# Reading a nanobody interface on a YdhG-like protein

The nanobody covered a patch of a bacterial YdhG-like domain-containing protein where strands met loops. Methionine and aromatic side chains lay there beside a more polar stretch of serines and basic residues.

Target sequence: MSAEVAAYIAALLPAFRDAALTLRAEIAALLPDHIECMSYAMPGFRAPGKAGKMVVGYAAFKHHLGLYPHSGSIIPQINCAPFKTSRSGVLFTPDSPLPPALIEQIIRARQRELAKPAAK

Starting nanobody: EVQLLESGGGEVQPGGSLRLSCAASGFTLSDYGTSWYRQAPGKQREWVSWIDTEGLTAYAESVKGRFTISRDNAKNTLYLQMSSLRAEDTAVYYCAKGGEDVDVAFFEDDVGVWGQGTLVTVKP

Predicted starting complex, target first:
């Protein structure tokens, strides 16, 4: 865990801290060769290499947490019910965590998007 | 029609201050996540700060403690107060409105509308 990410998580309320640590562990297991970092003031993981792009990030807000694939094209293509969504994220709470299969689906969809050449 | 118009850019000495304004028209600013971005010459556009519909704010590490985002709902205007300016803050600054269903406008892909930009130059 990078020092910046550890500081971010340590500043959360206890219930959100535990949820963030659990989510982080699940992501890290899916992305063992990825680089942990901060982007958009939230923790996440980017592809290896100095030009590697963000694959996924997560954040805690006043009343929920979010998982963000750093793209507005991923979440609309995935059934995230019953979780609330935006184009770039899916929201959850400590009492209703994201299923591991959904987390993997989102991450792998972002990785597939990053593997595509620019279409236009 | 939906528009964002930045103003307040200019030349400033290192350590100086500027306040950027972004007047919104055609929508209610507080109903959307909004952000400031900047683009230095020859660089990719980078996120600077966001404010959500609840008034929660966040900042890029490079500007934290020096820049403050705020909103005046009565004037439908977004602000960026910049202080302790450095040469590396020289850029065109853009305000941005998130698209539909966006809590925050911190991802470029979530931006629905961009302003035209205002130039900030910090002299050496």
């Amino acid at each position: 865990m990078s020092a910046e990410v550890a500081a971010y998580i340590a500043a959360l309320l206890p219930a959100f801290r535990d949820a963030a640590l659990t989510l982080r562990a699940e992501i890290a297991a899916l992305l063992p060769d990825h680089i942990e970092c901060m982007s958009y003031a939230m923790p996440g993981f980017r592809a290896p290499g100095k030009a590697g792009k963000m694959v996924v990030g997560y954040a805690a807000f006043k009343h929920h947490l979010g998982l963000y694939p750093h793209s507005g094209s991923i979440i609309p293509q995935i059934n995230c019910a019953p979780f609330k969504t935006s184009r770039s994220g899916v929201l959850f709470t400590p009492d209703s965590p994201l299923p591991p299969a959904l987390i993997e689906q989102i991450i792998r969809a972002r990785q597939r998007e990053l593997a595509k050449p620019a279409a236009k | 029609e939906v528009q964002l118009l930045e103003s307040g850019g200019g030349e400033v000495q290192p350590g100086g201050s500027l306040r950027l304004s972004c007047a919104a028209s055609g929508f209610t600013l507080s109903d959307y996540g909004t952000s400031w971005y900047r683009q230095a010459p020859g660089k990719q556009r980078e996120w600077v700060s966001w404010i959500d519909t609840e008034g929660l704010t966040a900042y890029a590490e490079s500007v934290k403690g020096r820049f403050t985002i705020s909103r005046d709902n009565a004037k439908n205007t977004l602000y960026l107060q910049m202080s302790s300016l450095r040469a590396e803050d020289t850029a065109v600054y853009y305000c941005a409105k998130g698209g539909e269903d966006v809590d925050v406008a911190f991802f470029e892909d979530d931006v629905g509308v961009w302003g035209q930009g205002t130039l900030v130059t910090v002299k050496p």

All structures and outcomes here came from a prediction model, so real binding may differ. Numbering runs sequentially along each chain rather than following an antibody scheme. Each variant was built on, and compared with, the best design so far, called the reference.

## CDR3 and the surface around target Met42 and Ser88

F107H replaced a CDR3 phenylalanine that lay against target Tyr40, Met42, Tyr68, His70 and Ser88. Weaker binding was computed. The model could not place this variant reliably, but a smaller, more polar ring probably suited those largely hydrophobic surroundings less well.

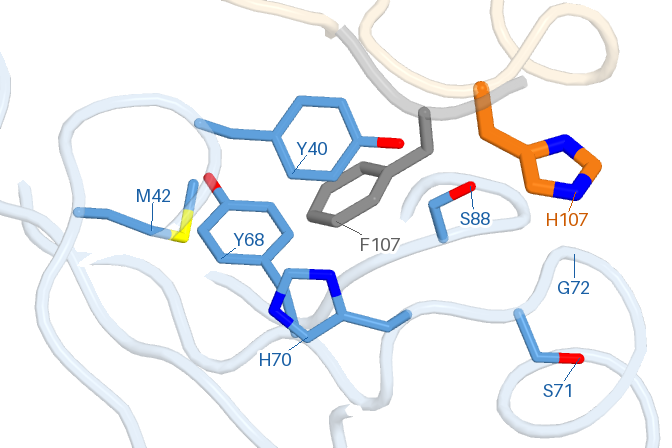
F107H, with the old side chain gray, the new one orange, and target residues including Tyr40, Met42, Tyr68 and His70 blue. Only one of the repeated predictions is pictured each time, with dashes for its possible hydrogen bonds; the discussion ignores those that don't recur across predictions.

F106N+D110N changed binder Phe106, which touched target Tyr40, Met42 and Tyr68, and binder Asp110, which hydrogen-bonded to target Ser88. Binding was expected to decrease. No dependable pose emerged, and the cost could have come from lost hydrophobic surface, lost charge or both.

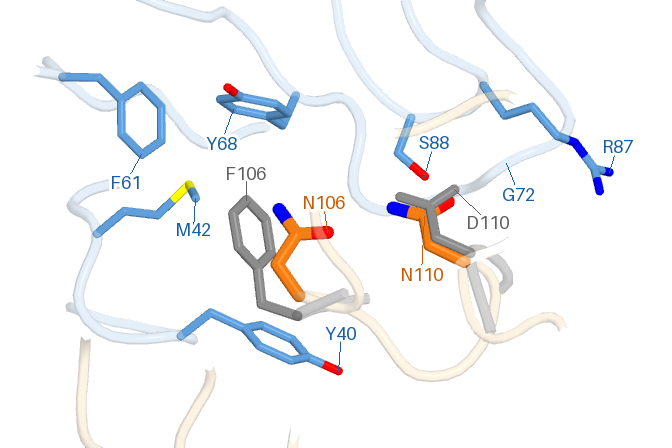
F106N+D110N laid onto the reference pose, near target Tyr40, Met42, Tyr68 and Ser88.

L56A+F106W trimmed the CDR2 leucine resting on target Phe61 and enlarged the same Phe106. In silico, it looked like a wash. Binder Ala56 made no lasting contact, while Trp106 met target Met42, Ala59 and Phe61. One swap may have offset the other, though neither was tested alone, and neither was kept.

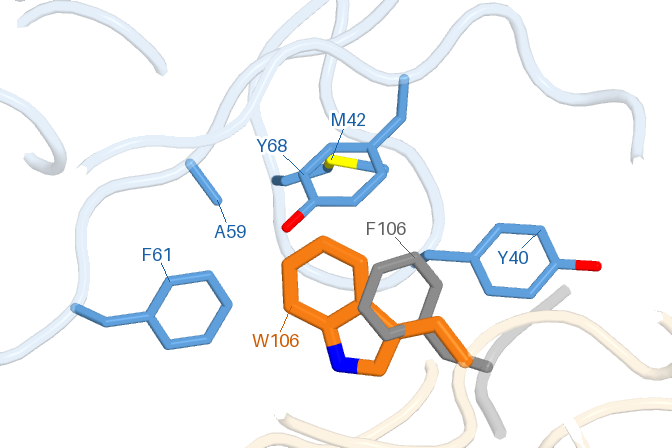
F106W beside target Tyr40, Met42, Ala59, Phe61 and Tyr68.

F106I put a branched aliphatic chain in place of the ring touching target Tyr40, Met42 and Tyr68. The prediction was tighter binding, and this became the reference. Binder Ile106 kept the first two contacts and traded target Tyr68 for Phe61, while binder Asp110 gained a hydrogen bond to the backbone of target Arg87. Hydrophobic shape apparently mattered more here than aromaticity.

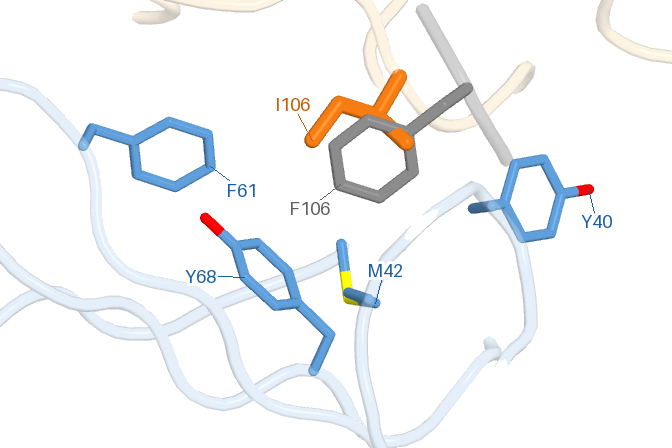
F106I among target Tyr40, Met42, Phe61 and Tyr68.

D110E lengthened an aspartate that now hydrogen-bonded to target Ser86 and Ser88 and to the backbone of Arg87 and Ser88. Affinity was expected to fall. Of those bonds, binder Glu110 retained only the one to Ser86. Neighboring binder Asp109 picked up a bond to target Ser88 but left Gly72. The extra methylene likely pushed the carboxylate out of register with the loop.

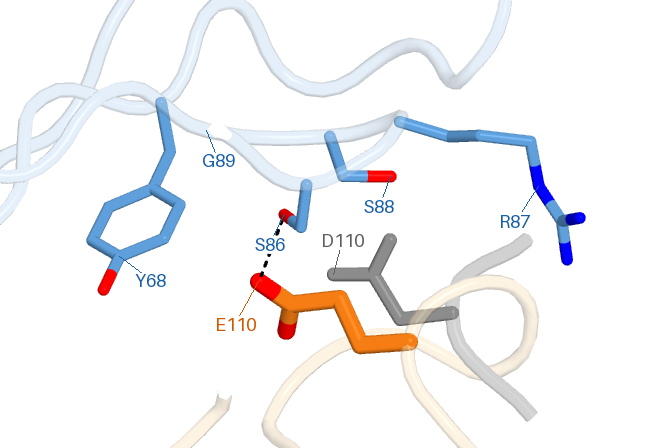
D110E at target Ser86, Arg87 and Ser88.

F107Y added a hydroxyl to the ring surrounded by target Tyr40, Met42, Tyr68, His70 and Ser88. In the model, it looked like a major downgrade. There was no trustworthy pose to inspect, but the site may have offered neither room nor a bonding partner for a polar group, which would also fit the histidine result.

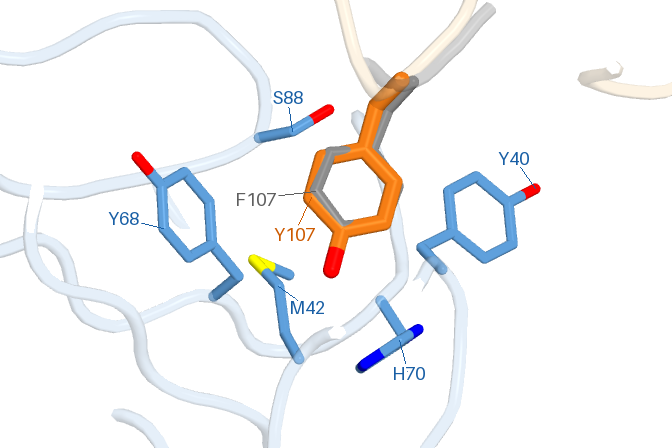
F107Y with target Tyr40, Met42, Tyr68, His70 and Ser88.

I106S+F107S exchanged both side chains covering target Tyr40 and Met42 for serine. Computed binding was far weaker, and the placement was uncertain. Small polar residues presumably could not fill this hydrophobic area, although the two effects could not be separated.

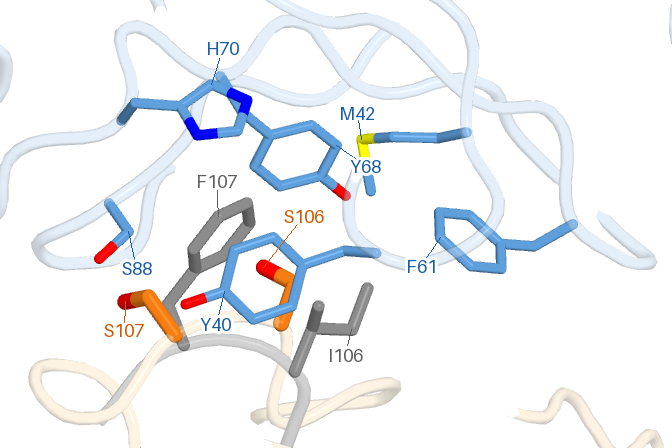
I106S+F107S overlaid on the reference pose, with target Tyr40, Met42, Phe61 and Tyr68.

## CDR2, CDR3 and the loops bearing target Lys62 and Arg87

E54D+G99F shortened a CDR2 glutamate that formed a salt bridge with target Lys62 and replaced a CDR3 glycine with no consistent contact. Binding was expected to increase, and both swaps entered the reference. Binder Asp54 still touched Lys62, without the salt bridge, and binder Phe99 lay against target Arg87. Aromatic rings often pair well with arginine, but neither swap could be credited alone.

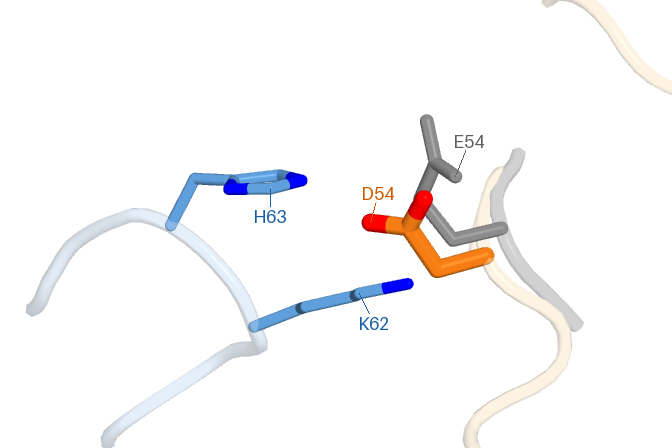
E54D next to target Lys62 and His63.

D101L changed a CDR3 residue whose backbone hydrogen-bonded to target Lys84. Checked in silico, it looked like a step down. Binder Leu101 had no persistent contact. Since leucine offers the same backbone groups, aspartate may have helped by shaping the loop.

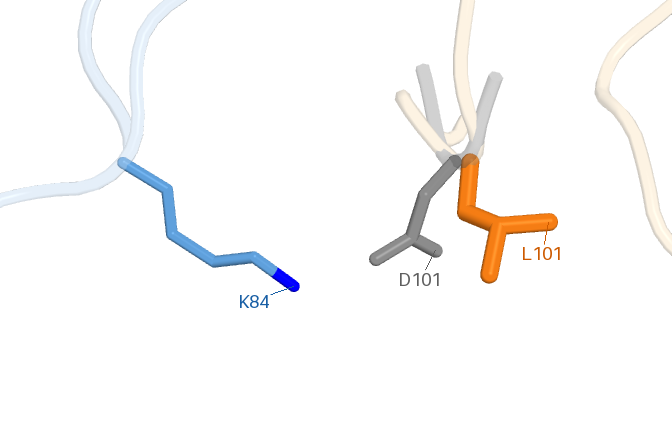
D101L near target Lys84.

A58W+D110S altered a CDR2 alanine that grazed target Ala41 and the aspartate bonded to the target's Ser86 to Ser88 stretch. The calculation gave weaker binding. Binder Trp58 reached target Ala41, Met42, Ala59 and Phe61, while binder Ser110 touched target Ser88 without hydrogen bonds. Binder Val102 and Asp103 gained contacts, but Trp47 lost target Ala41 and Phe107 lost target Met42. Crowding by the new tryptophan, the missing bonds or both could have been responsible.

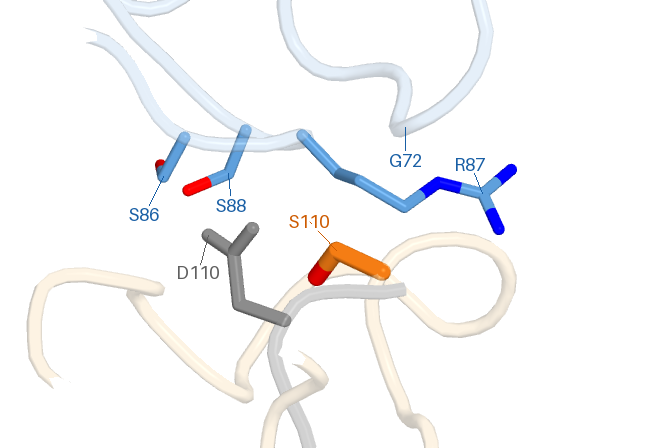
D110S with target Gly72, Ser86, Arg87 and Ser88.

D54R reversed the charge of the residue touching target Lys62. Binding was expected to drop sharply. The nanobody shifted, leaving its Arg54 only brushing target Leu12, Ala60 and Phe61. Binder Trp50 and Leu56 came off target Phe61, and binder Trp47 off target Ala41. Repulsion from the lysine, along with added bulk, plausibly dislodged this side of the interface.

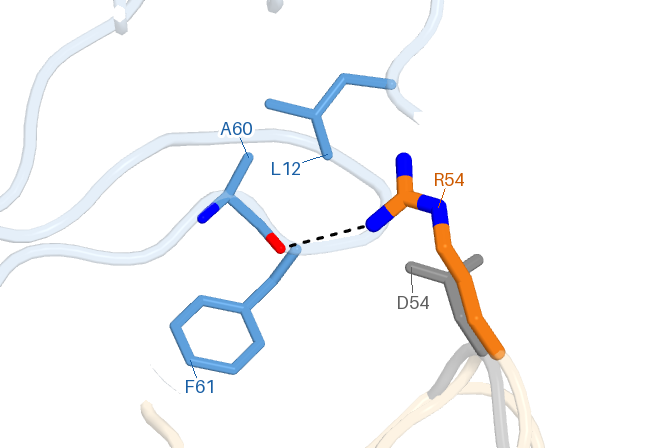
D54R with the earlier binder laid onto the new pose, near target Leu12, Ala60 and Phe61.

V102H+V104W enlarged two CDR3 valines that rested on target Ser86 and Phe61, respectively. The modelled pair looked like a downgrade. Binder His102 hydrogen-bonded to the backbone of target Thr85, while binder Trp104 only skimmed target Tyr68 and Leu91. The new bond perhaps failed to repay the lost packing.

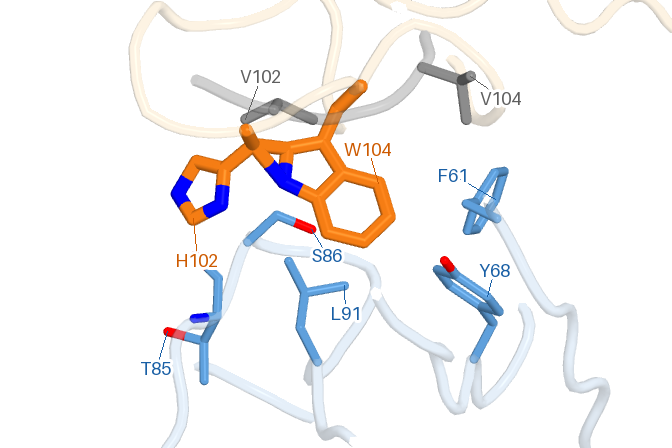
V102H+V104W amid target Phe61, Tyr68, Thr85, Ser86 and Leu91.

## CDR3 along target Gly72 and the serine loop

D110T removed the carboxylate from the residue bonded to target Ser86 and the backbone of Arg87 and Ser88. Computed binding was essentially unaltered, so the reference stayed. Binder Thr110 contacted target Arg87 and hydrogen-bonded to Ser88, while binder Asp109 lost target Gly72. The charge seemed dispensable when a compact side chain supplied both bonding and extra packing.

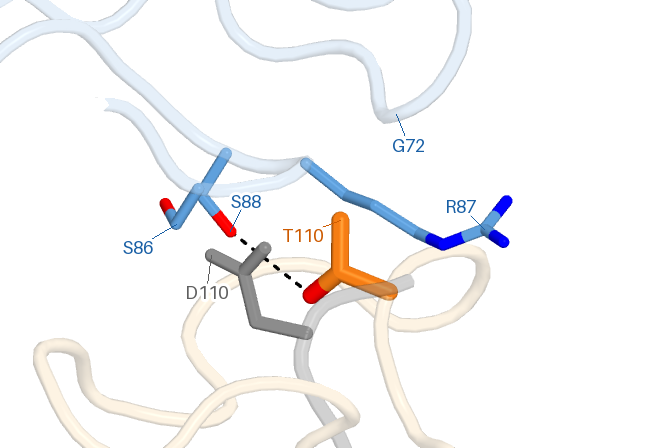
D110T beside target Gly72, Ser86, Arg87 and Ser88.

D109F replaced an aspartate that touched target Gly72 and hydrogen-bonded to its backbone. Binding was expected to rise, and the swap was carried forward. Binder Phe109 spread over target His70, Ser71, Gly72 and Ser88, and binder Ile106 regained target Tyr68. Binder Asp110 gave up its bonds to target Ser86 and the loop backbone, suggesting that broader packing outweighed them.

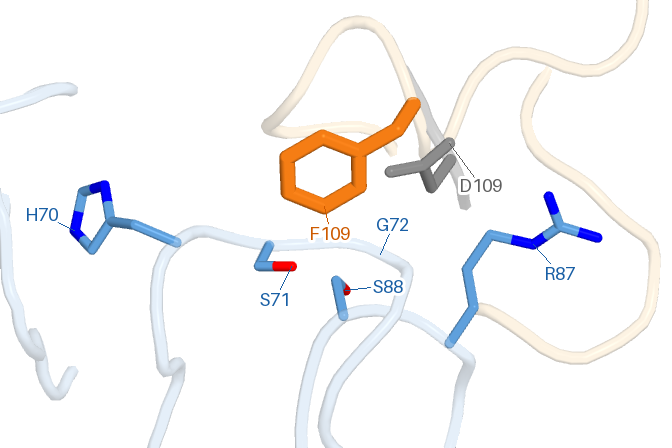
D109F with target His70, Ser71, Gly72, Arg87 and Ser88.

D101G removed the side chain of a residue now only lightly touching target Thr85, Ser86 and Arg87. In silico, it looked like a large downgrade. Binder Gly101 held no stable contact and Ile106 lost target Tyr68, though binder Asp103 reached target His64 and binder Asp110 bonded to the backbone of target Ser88. These contacts hardly explained so large an effect. As with leucine, a change in loop shape was a possibility.

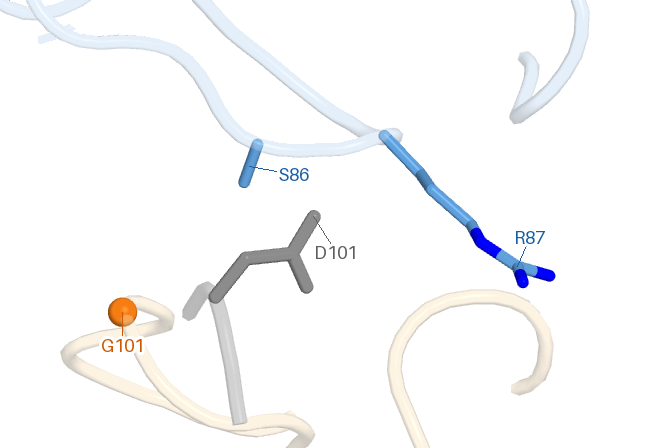
D101G near target Ser86 and Arg87.

## The interface as a whole

The best design carried E54D+G99F+F106I+D109F. Its predicted binding was far better than the start's, with moderate confidence in the modelled interface.

Final nanobody: EVQLLESGGGEVQPGGSLRLSCAASGFTLSDYGTSWYRQAPGKQREWVSWIDTDGLTAYAESVKGRFTISRDNAKNTLYLQMSSLRAEDTAVYYCAKGFEDVDVAIFEFDVGVWGQGTLVTVKP

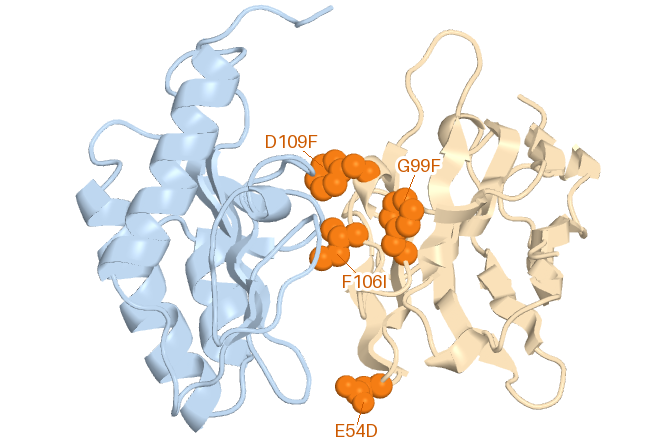
The final complex, with the target pale blue, the binder pale orange and side chains differing from the start as orange spheres.

The predictions favored a hydrophobic CDR3 center, with binder Ile106 and Phe107 over target Tyr40, Met42 and Tyr68, and binder Phe109 along target His70 to Gly72. Around it, the binder's framework Trp47 covered target Tyr40 and Ala41, and its Trp50, Leu56 and Val104 gathered on target Phe61. Binder Asp54 and Phe99 were favored as a pair, facing target Lys62 and Arg87. The model also preferred aspartate at binder position 101, despite its sparse contacts, and a short hydrogen-bonding residue, aspartate or threonine, at 110.

The predictions argued against polar groups at binder position 107, arginine at 54, glutamate at 110, and leucine or glycine at 101. Small polar residues at 106 and bulky ones at 58, 102 and 104 also fared poorly, though they were only tested alongside other swaps.